# Tuning a minibinder against a probable ferredoxin

The target, a probable ferredoxin from Blastopirellula (possibly just one domain of it): MPNWVRVAAISEVPADGGLERVVAGRIIGLFCVDDRYFAIDGICAHQGGPVGKGGICGAIVTCPWHGWQYDVTSGKHELSEIRQQTFPVERRGDDLFVDMEERS

The starting binder: GTIEIPKSEDDPDIVRAELERLKDLNNDSELYRMSFYDKDGDPYGAVLYDAGKDEIKVNPEHKRSYIKIFEKIMKQQ

A model of the two together, with the target as the first chain:
């Protein structure tokens, strides 16, 4: 059922951007918003850009390639119905775990 | 590694690719990211390839030309 994987130390997640990780056959982006942690698909739905390396302002990440913007808490693209997949995140001490079980 | 792409009928704006082996944190998957660039060095698109499953991961909006270019390059190995 769940597939919890340790993906980072808390200290590795930037305050002003994302942390890219490759986990269980996928690229994900990790983000911190108001001391809460979020994980989204790291492959930009536009053309495959590295959204996990994007800058963040509030909850909004900007893909560095073509500037598509997503709310990291929901995965929603700001200007369409497109959505990056999201993954549950748990903080366990100083570590972050992500449930890599696929959910639609 | 950097791969120069000959002028292609599939997508002539793409002139260069870079292939990156990715390190998966929790298994021995053989994952690669192939990134495509135009003549000005600007990023155009990318695909993820899982060599263990022989699968190219694209979203529904990715261009089929990326798949064709990837396959042509990998045949040249």
């Amino acid at each position: 059922m769940p597939n919890w994987v340790r993906v980072a130390a808390i200290s590795e997640v930037p305050a002003d951007g994302g942390l890219e990780r490759v986990v269980a056959g996928r690229i994900i982006g990790l983000f911190c918003v108001d001391d809460r942690y979020f994980a989204i698909d790291g492959i930009c739905a536009h053309q495959g850009g590295p959204v996990g390396k994007g800058g963040i302002c509030g909850a909004i990440v900007t893909c560095p390639w073509h500037g598509w913007q997503y709310d990291v808490t929901s995965g929603k693209h700001e200007l369409s119905e497109i959505r990056q997949q999201t993954f549950p995140v748990e903080r366990r001490g100083d570590d972050l775990f992500v449930d890599m079980e696929e959910r639609s | 590694g950097t791969i120069e792409i000959p002028k292609s009928e599939d997508d002539p704006d793409i002139v260069r690719a870079e292939l990156e082996r990715l390190k998966d944190l929790n298994n021995d998957s053989e994952l690669y990211r192939m990134s495509f660039y135009d003549k000005d060095g600007d990023p155009y698109g990318a695909v993820l390839y899982d060599a263990g499953k022989d699968e190219i991961k694209v979203n529904p909006e990715h261009k089929r030309s990326y798949i064709k270019i990837f396959e042509k390059i990998m045949k040249q190995q």

All structures and binding changes here were predicted by computation, not observed.

## The binder's fourth and second strands

The first mutant changed proline 43 to valine and tyrosine 44 to threonine, both in strand 4. Pro43 lay against the target's Trp65 and hydrogen-bonded through its backbone to His66, while Tyr44 only grazed Gln47 and His66. Within the binder, these replacements left predicted affinity about the same, so the starting design remained the current lead. Val43 still met the target's Trp65 but lost the hydrogen bond, which suggested that bond mattered little.

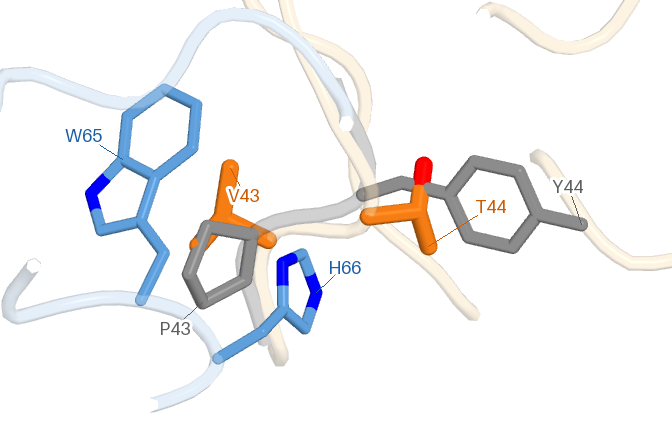
Proline 43 to valine and tyrosine 44 to threonine near the target's Trp65 and His66, with old side chains gray, new ones orange and target residues blue. The close-ups each come from a single predicted structure, whose polar contacts are dashed; the text goes by what most predictions agree on, which may be fewer bonds.

Next came lysine 23 to isoleucine in strand 2, where the lysine just brushed the target's Val22. According to the prediction, this made the binder better at holding the target, and it became the current lead. Ile23 made hardly any contact either, but the binder's Glu20 gained a salt bridge to the target's Lys53, and some hydrogen bonds elsewhere disappeared. Isoleucine favors strands, so the benefit may have come indirectly, through a steadier sheet.

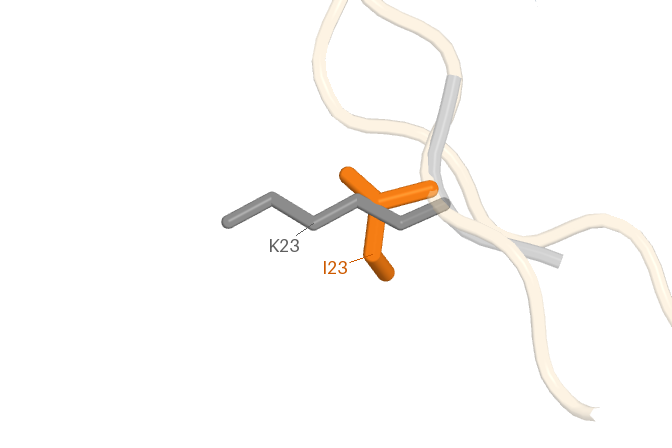
Lysine 23 to isoleucine, with no target residue near enough to draw.

## The loops at binder positions 25 and 60

Leucine 25 to glutamate altered a residue that rested on the target's Val7, Arg21 and Val23 and shared a backbone hydrogen bond with Val22. Next to the current lead, this mutant was predicted to bind worse. The binder shifted, and Glu25 formed salt bridges with the target's Arg6 and Arg21 while approaching the like-charged Glu12. Those ion pairs apparently could not repay the lost hydrophobic packing.

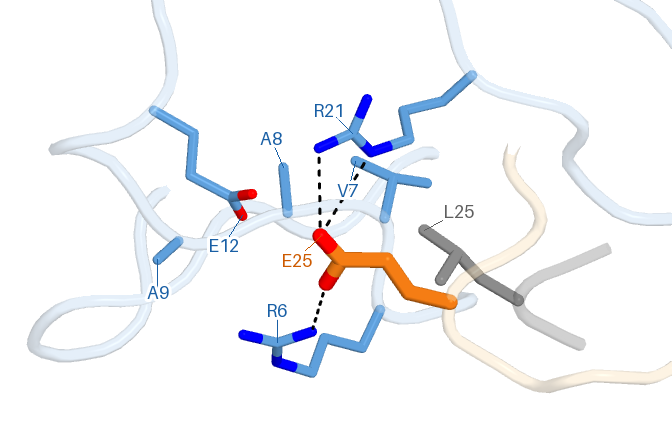
Leucine 25 to glutamate, with the old binder overlaid on the new pose, near the target's Arg6, Val7, Glu12 and Arg21.

Proline 60 to lysine replaced a ring that sat against the target's Gln47. The mutant bound far worse in the model. Lys60 found no lasting partner, and the binder's Asn59 stopped packing against the target's Gly48. Proline restricts the backbone, so it may have been holding this loop in shape.

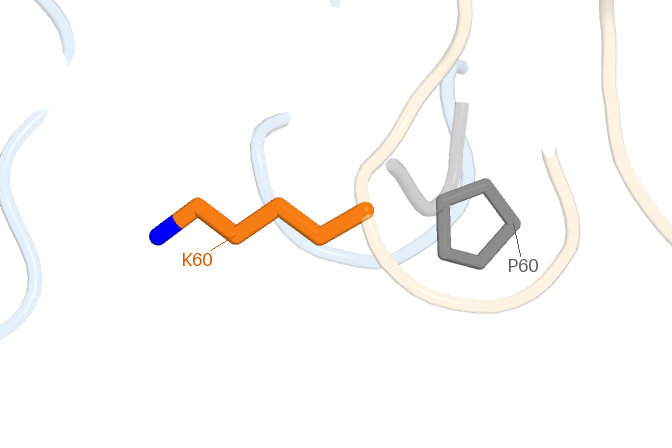
Proline 60 to lysine, with the old binder overlaid on the new pose and no target residue within drawing range.

Proline 60 to serine put a small polar residue at that same contact with the target's Gln47. The predicted interaction suffered, though less than with lysine. Ser60 only skimmed that glutamine. With both a long and a short side chain falling behind, proline's rigidity seemed the likeliest explanation.

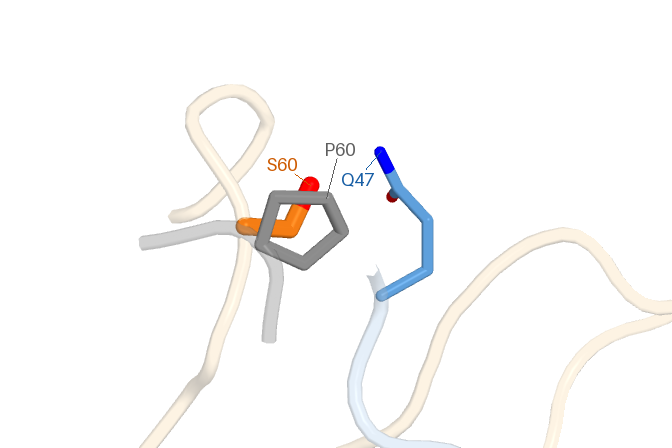
Proline 60 to serine beside the target's Gln47.

## The sheet's contact face and its adjoining loop

One mutant combined leucine 22 to isoleucine, leucine 25 to phenylalanine and arginine 33 to leucine. Leu22 covered the target's Val22 and Ile27, and Leu25 its Val7, Arg21 and Val23. Arg33, in strand 3, leaned on the target's Ile27 and formed a salt bridge with its Glu20. One would expect this mutant to bind far more weakly than the current lead. No reliable bound arrangement emerged, leaving no contacts to show whether altered shape or lost charge was responsible.

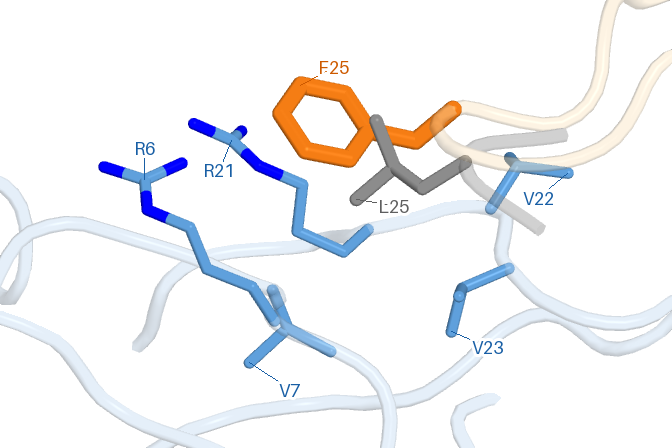
Leucine 25 to phenylalanine, shown with the target's Arg6, Val7, Arg21, Val22 and Val23.

Asparagine 26 to glutamate was paired with alanine 46 to valine. Asn26, in a loop, touched the target's Val5 and Ala24, while Ala46, in strand 4, scarcely reached its Gln47, Gly48 and Trp65. Together the replacements increased predicted affinity, and both entered the current lead. Glu26 hydrogen-bonded to the target's Asn3 and kept the Ala24 contact. Val46 settled against the target's Gly48, whose backbone also gained a hydrogen bond from the binder's Asn59. Longer reach at 26 and better filling at 46 were both plausible, but neither was tested alone.

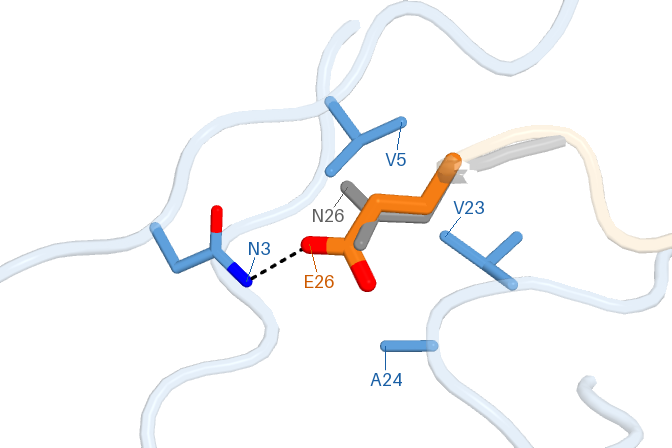
Asparagine 26 to glutamate among the target's Asn3, Val5, Val23 and Ala24.

Serine 35 to glutamate and proline 43 to isoleucine changed residues in strands 3 and 4 that both lay on the target's Trp65. The prediction made this binder far worse at holding the target. Both new side chains still touched the tryptophan, but the binder's Val46 and Asn59 lost their packing and hydrogen bond, respectively, with the target's Gly48. The extra bulk, or a charge beside the aromatic ring, may have disturbed the fit.

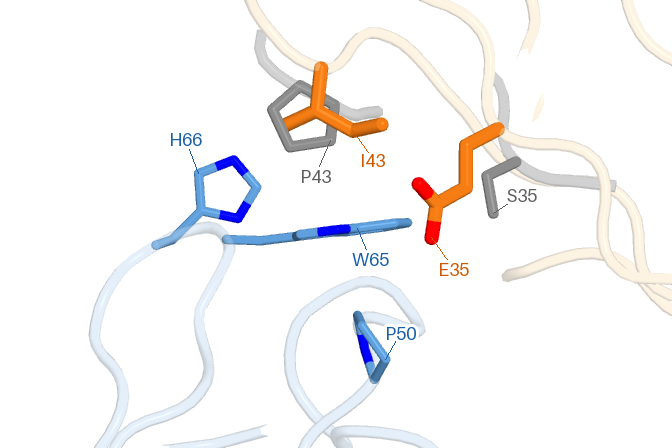
Proline 43 to isoleucine and serine 35 to glutamate near the target's Pro50, Trp65 and His66.

Leucine 25 to glutamate was then tried with Glu26 next door, the leucine still resting on the target's Val7, Arg21 and Val23. Next to the current lead, the mutant was again predicted to bind worse. This time Glu25 had no stable contact, and although Glu26 paired with the target's Arg6, the binder's Asp24 lost its hold on the target's Val23 and Ala24. Both results suggested that leucine anchored this loop in a way glutamate could not.

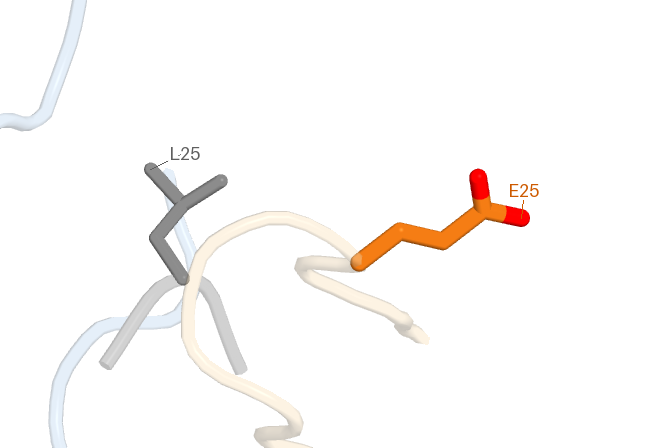
Leucine 25 to glutamate, with the old binder superposed on the new pose and no target residue close enough to show.

## Around the target's Ile27, Ile43 and Gly48

Arginine 33 to lysine came with valine 46 to phenylalanine. Arg33 had contacted the target's Glu20 and Ile27, and Val46 its Gly48. This mutant bound far worse in the calculation. Lys33 abandoned the salt bridge for the target's Ile43 and Gly48 backbone, and Phe46 spread over the target's Ile43, Gln47 and Gly48. The binder's Leu48 lost the target's Ile43, so crowding may have contributed, as may the missing salt bridge.

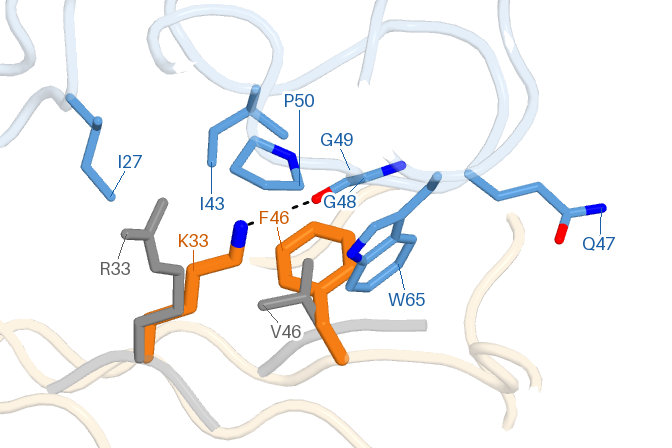
Arginine 33 to lysine and valine 46 to phenylalanine, with target residues including Ile27, Ile43, Gln47 and Gly48.

Asparagine 59 to tyrosine, in strand 5, replaced a residue that touched the target's Gly48 and hydrogen-bonded to its backbone. The predicted interaction was essentially unaffected, and the current lead stayed. Tyr59 gave up the hydrogen bond but lay across the target's Ile43 and Gly48, apparently an even trade of polar contact for packing.

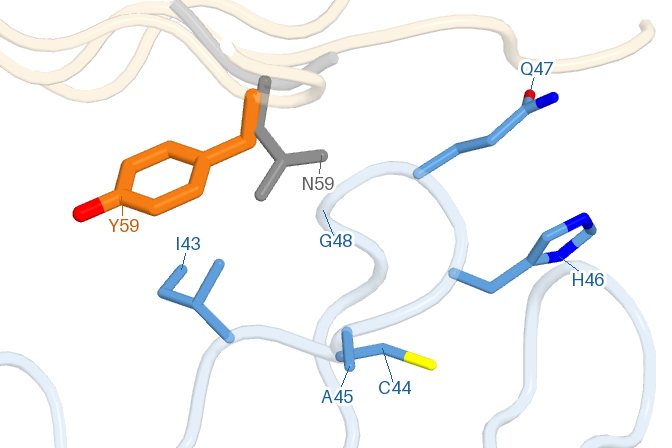
Asparagine 59 to tyrosine along the target's stretch from Ile43 to Gly48.

Another mutant carried glutamate 26 to aspartate, tyrosine 44 to leucine and valine 46 to alanine. Glu26 had contacted the target's Asn3 and Ala24, Tyr44 had brushed its Gln47 and Trp65, and Val46 had met its Gly48. One would expect far weaker binding than with the current lead. The shorter Asp26 missed the target's Asn3, Leu44 stayed marginal, and Ala46 exchanged the target's Gly48 for Trp65 and a backbone hydrogen bond with Gln47. This fitted a need for reach at 26 or bulk at 46, without separating them.

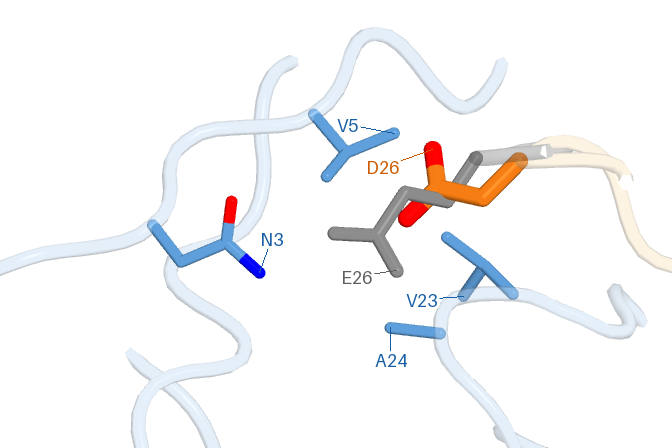
Glutamate 26 to aspartate near the target's Asn3, Val5, Val23 and Ala24.

Leucine 22 to methionine changed the strand 2 residue covering the target's Val22 and Ile27. The replacement did not appreciably alter predicted affinity and was not kept at this point. Met22 had the same partners, so a flexible hydrophobic chain seemed an adequate substitute.

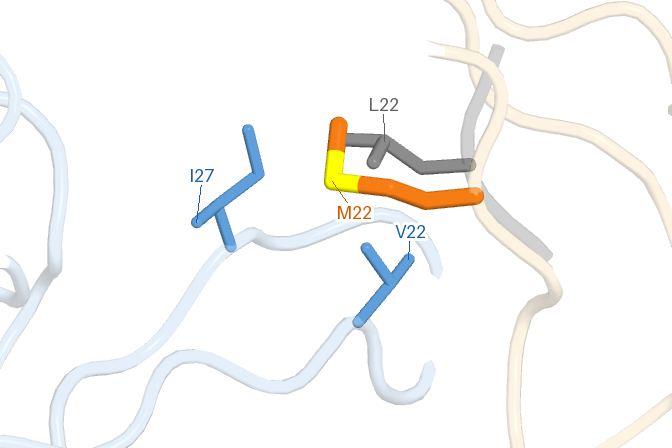
Leucine 22 to methionine against the target's Val22 and Ile27.

Leucine 22 to isoleucine returned alongside leucine 31 to phenylalanine and arginine 33 to proline. Both leucines pressed on the target's Val22 and Ile27, and Arg33 on its Ile27 and Glu20. According to the prediction, the binder became far worse at holding the target. The model could not place it with confidence. Proline might have broken strand 3, but the earlier mutant with no reliable placement also had Ile22 and lacked Arg33, so the cause stayed open.

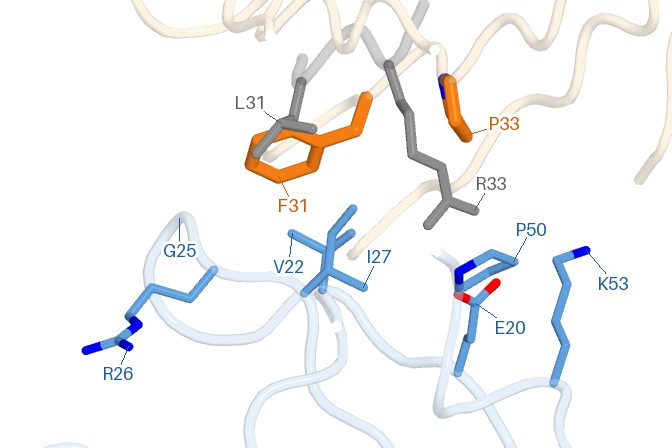
Arginine 33 to proline and leucine 31 to phenylalanine, with target residues including Glu20, Val22, Ile27 and Lys53.

Leucine 22 to methionine, tyrosine 44 to leucine and asparagine 59 to tyrosine were then combined. Leu22 had covered the target's Val22 and Ile27, Tyr44 had grazed its Gln47 and Trp65, and Asn59 had bonded to its Gly48. Next to the current lead, this mutant was predicted to bind better, and it took over. Met22 kept the leucine's partners, Tyr59 lay on the target's Ile43 and Gly48, and Leu44 made no persistent contact. Since Met22 and Tyr59 had each been neutral alone, the gain may have come from Leu44 or from the combination; the contacts did not explain it.

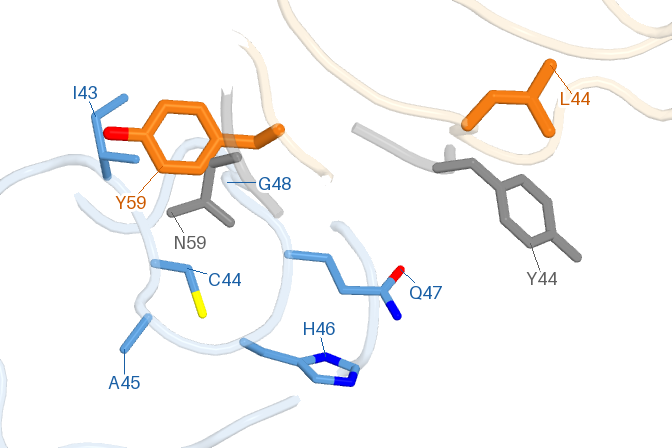
Asparagine 59 to tyrosine and tyrosine 44 to leucine beside the target's stretch from Ile43 to Gly48.

Aspartate 24 to proline was joined by leucine 31 to glutamine and tyrosine 37 to isoleucine. Asp24, in strand 2, lay along the target's Val22 to Ala24 and hydrogen-bonded to its Ala24 and Gly25 backbone. Leu31 covered the target's Val22 and Ile27, and Tyr37 just reached its Trp65. The mutant was predicted to bind far worse and was dropped. Pro24 retained only the target's Val22, Gln31 traded the target's Ile27 for a hydrogen bond to Gly25, and Ile37 had no regular contact. Losing aspartate's hydrogen bonds or putting a polar group on a hydrophobic patch could each have hurt.

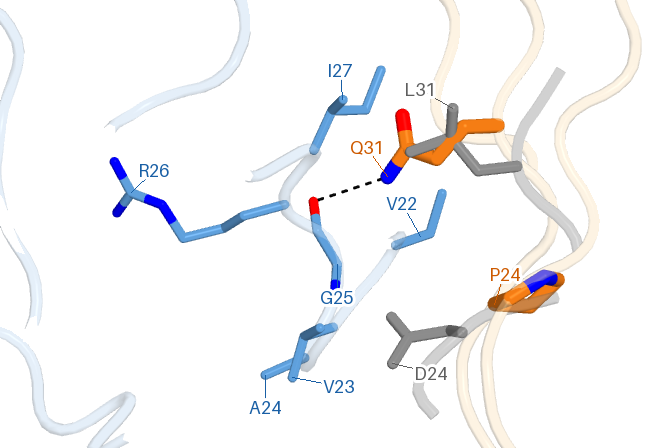
Leucine 31 to glutamine and aspartate 24 to proline along the target's Val22 to Ile27.

## The interface as a whole

The best design carried Met22, Ile23, Glu26, Leu44, Val46 and Tyr59, and was predicted to bind far better than the start, with a confidently modelled interface.

Its sequence: GTIEIPKSEDDPDIVRAELERMIDLENDSELYRMSFYDKDGDPLGVVLYDAGKDEIKVYPEHKRSYIKIFEKIMKQQ

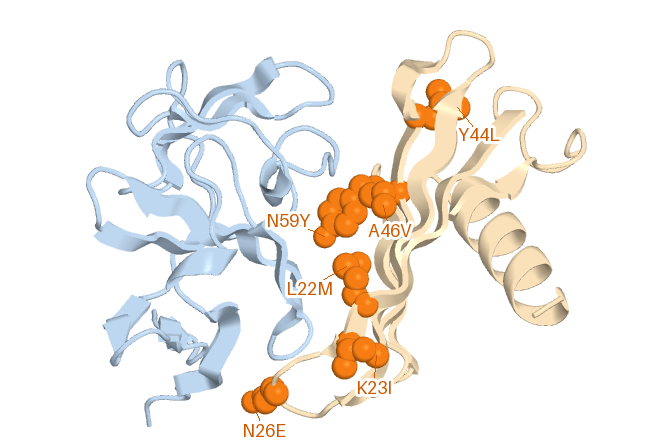
The final complex, with the target pale blue, the binder pale orange and side chains that differ from the start as orange spheres.

The predictions favored hydrophobic cover for the target's strands: leucine or methionine at binder position 22 and leucine at 31 over the target's Val22 and Ile27, and leucine at 25 against its Val7 and Arg21. At the target's Ile43 and Gly48, the best design used Val46, Leu48 and Tyr59, with a compact Pro43 on the target's Trp65. Isoleucine at binder position 23 and proline at 60 were preferred, probably for backbone shape.

The favored polar contacts were the binder's Asp24 to the target's Ala24 and Gly25 backbone, Glu26 to the target's Asn3, and Arg33 to the target's Glu20, though none was tested in isolation. The clearest things to avoid were glutamate at binder position 25 and lysine or serine at 60. On evidence from combined replacements only, the predictions also disfavored losing Arg33, isoleucine at 22, proline at 24 or 33, phenylalanine at 46, and enlarging both 35 and 43 against the target's Trp65.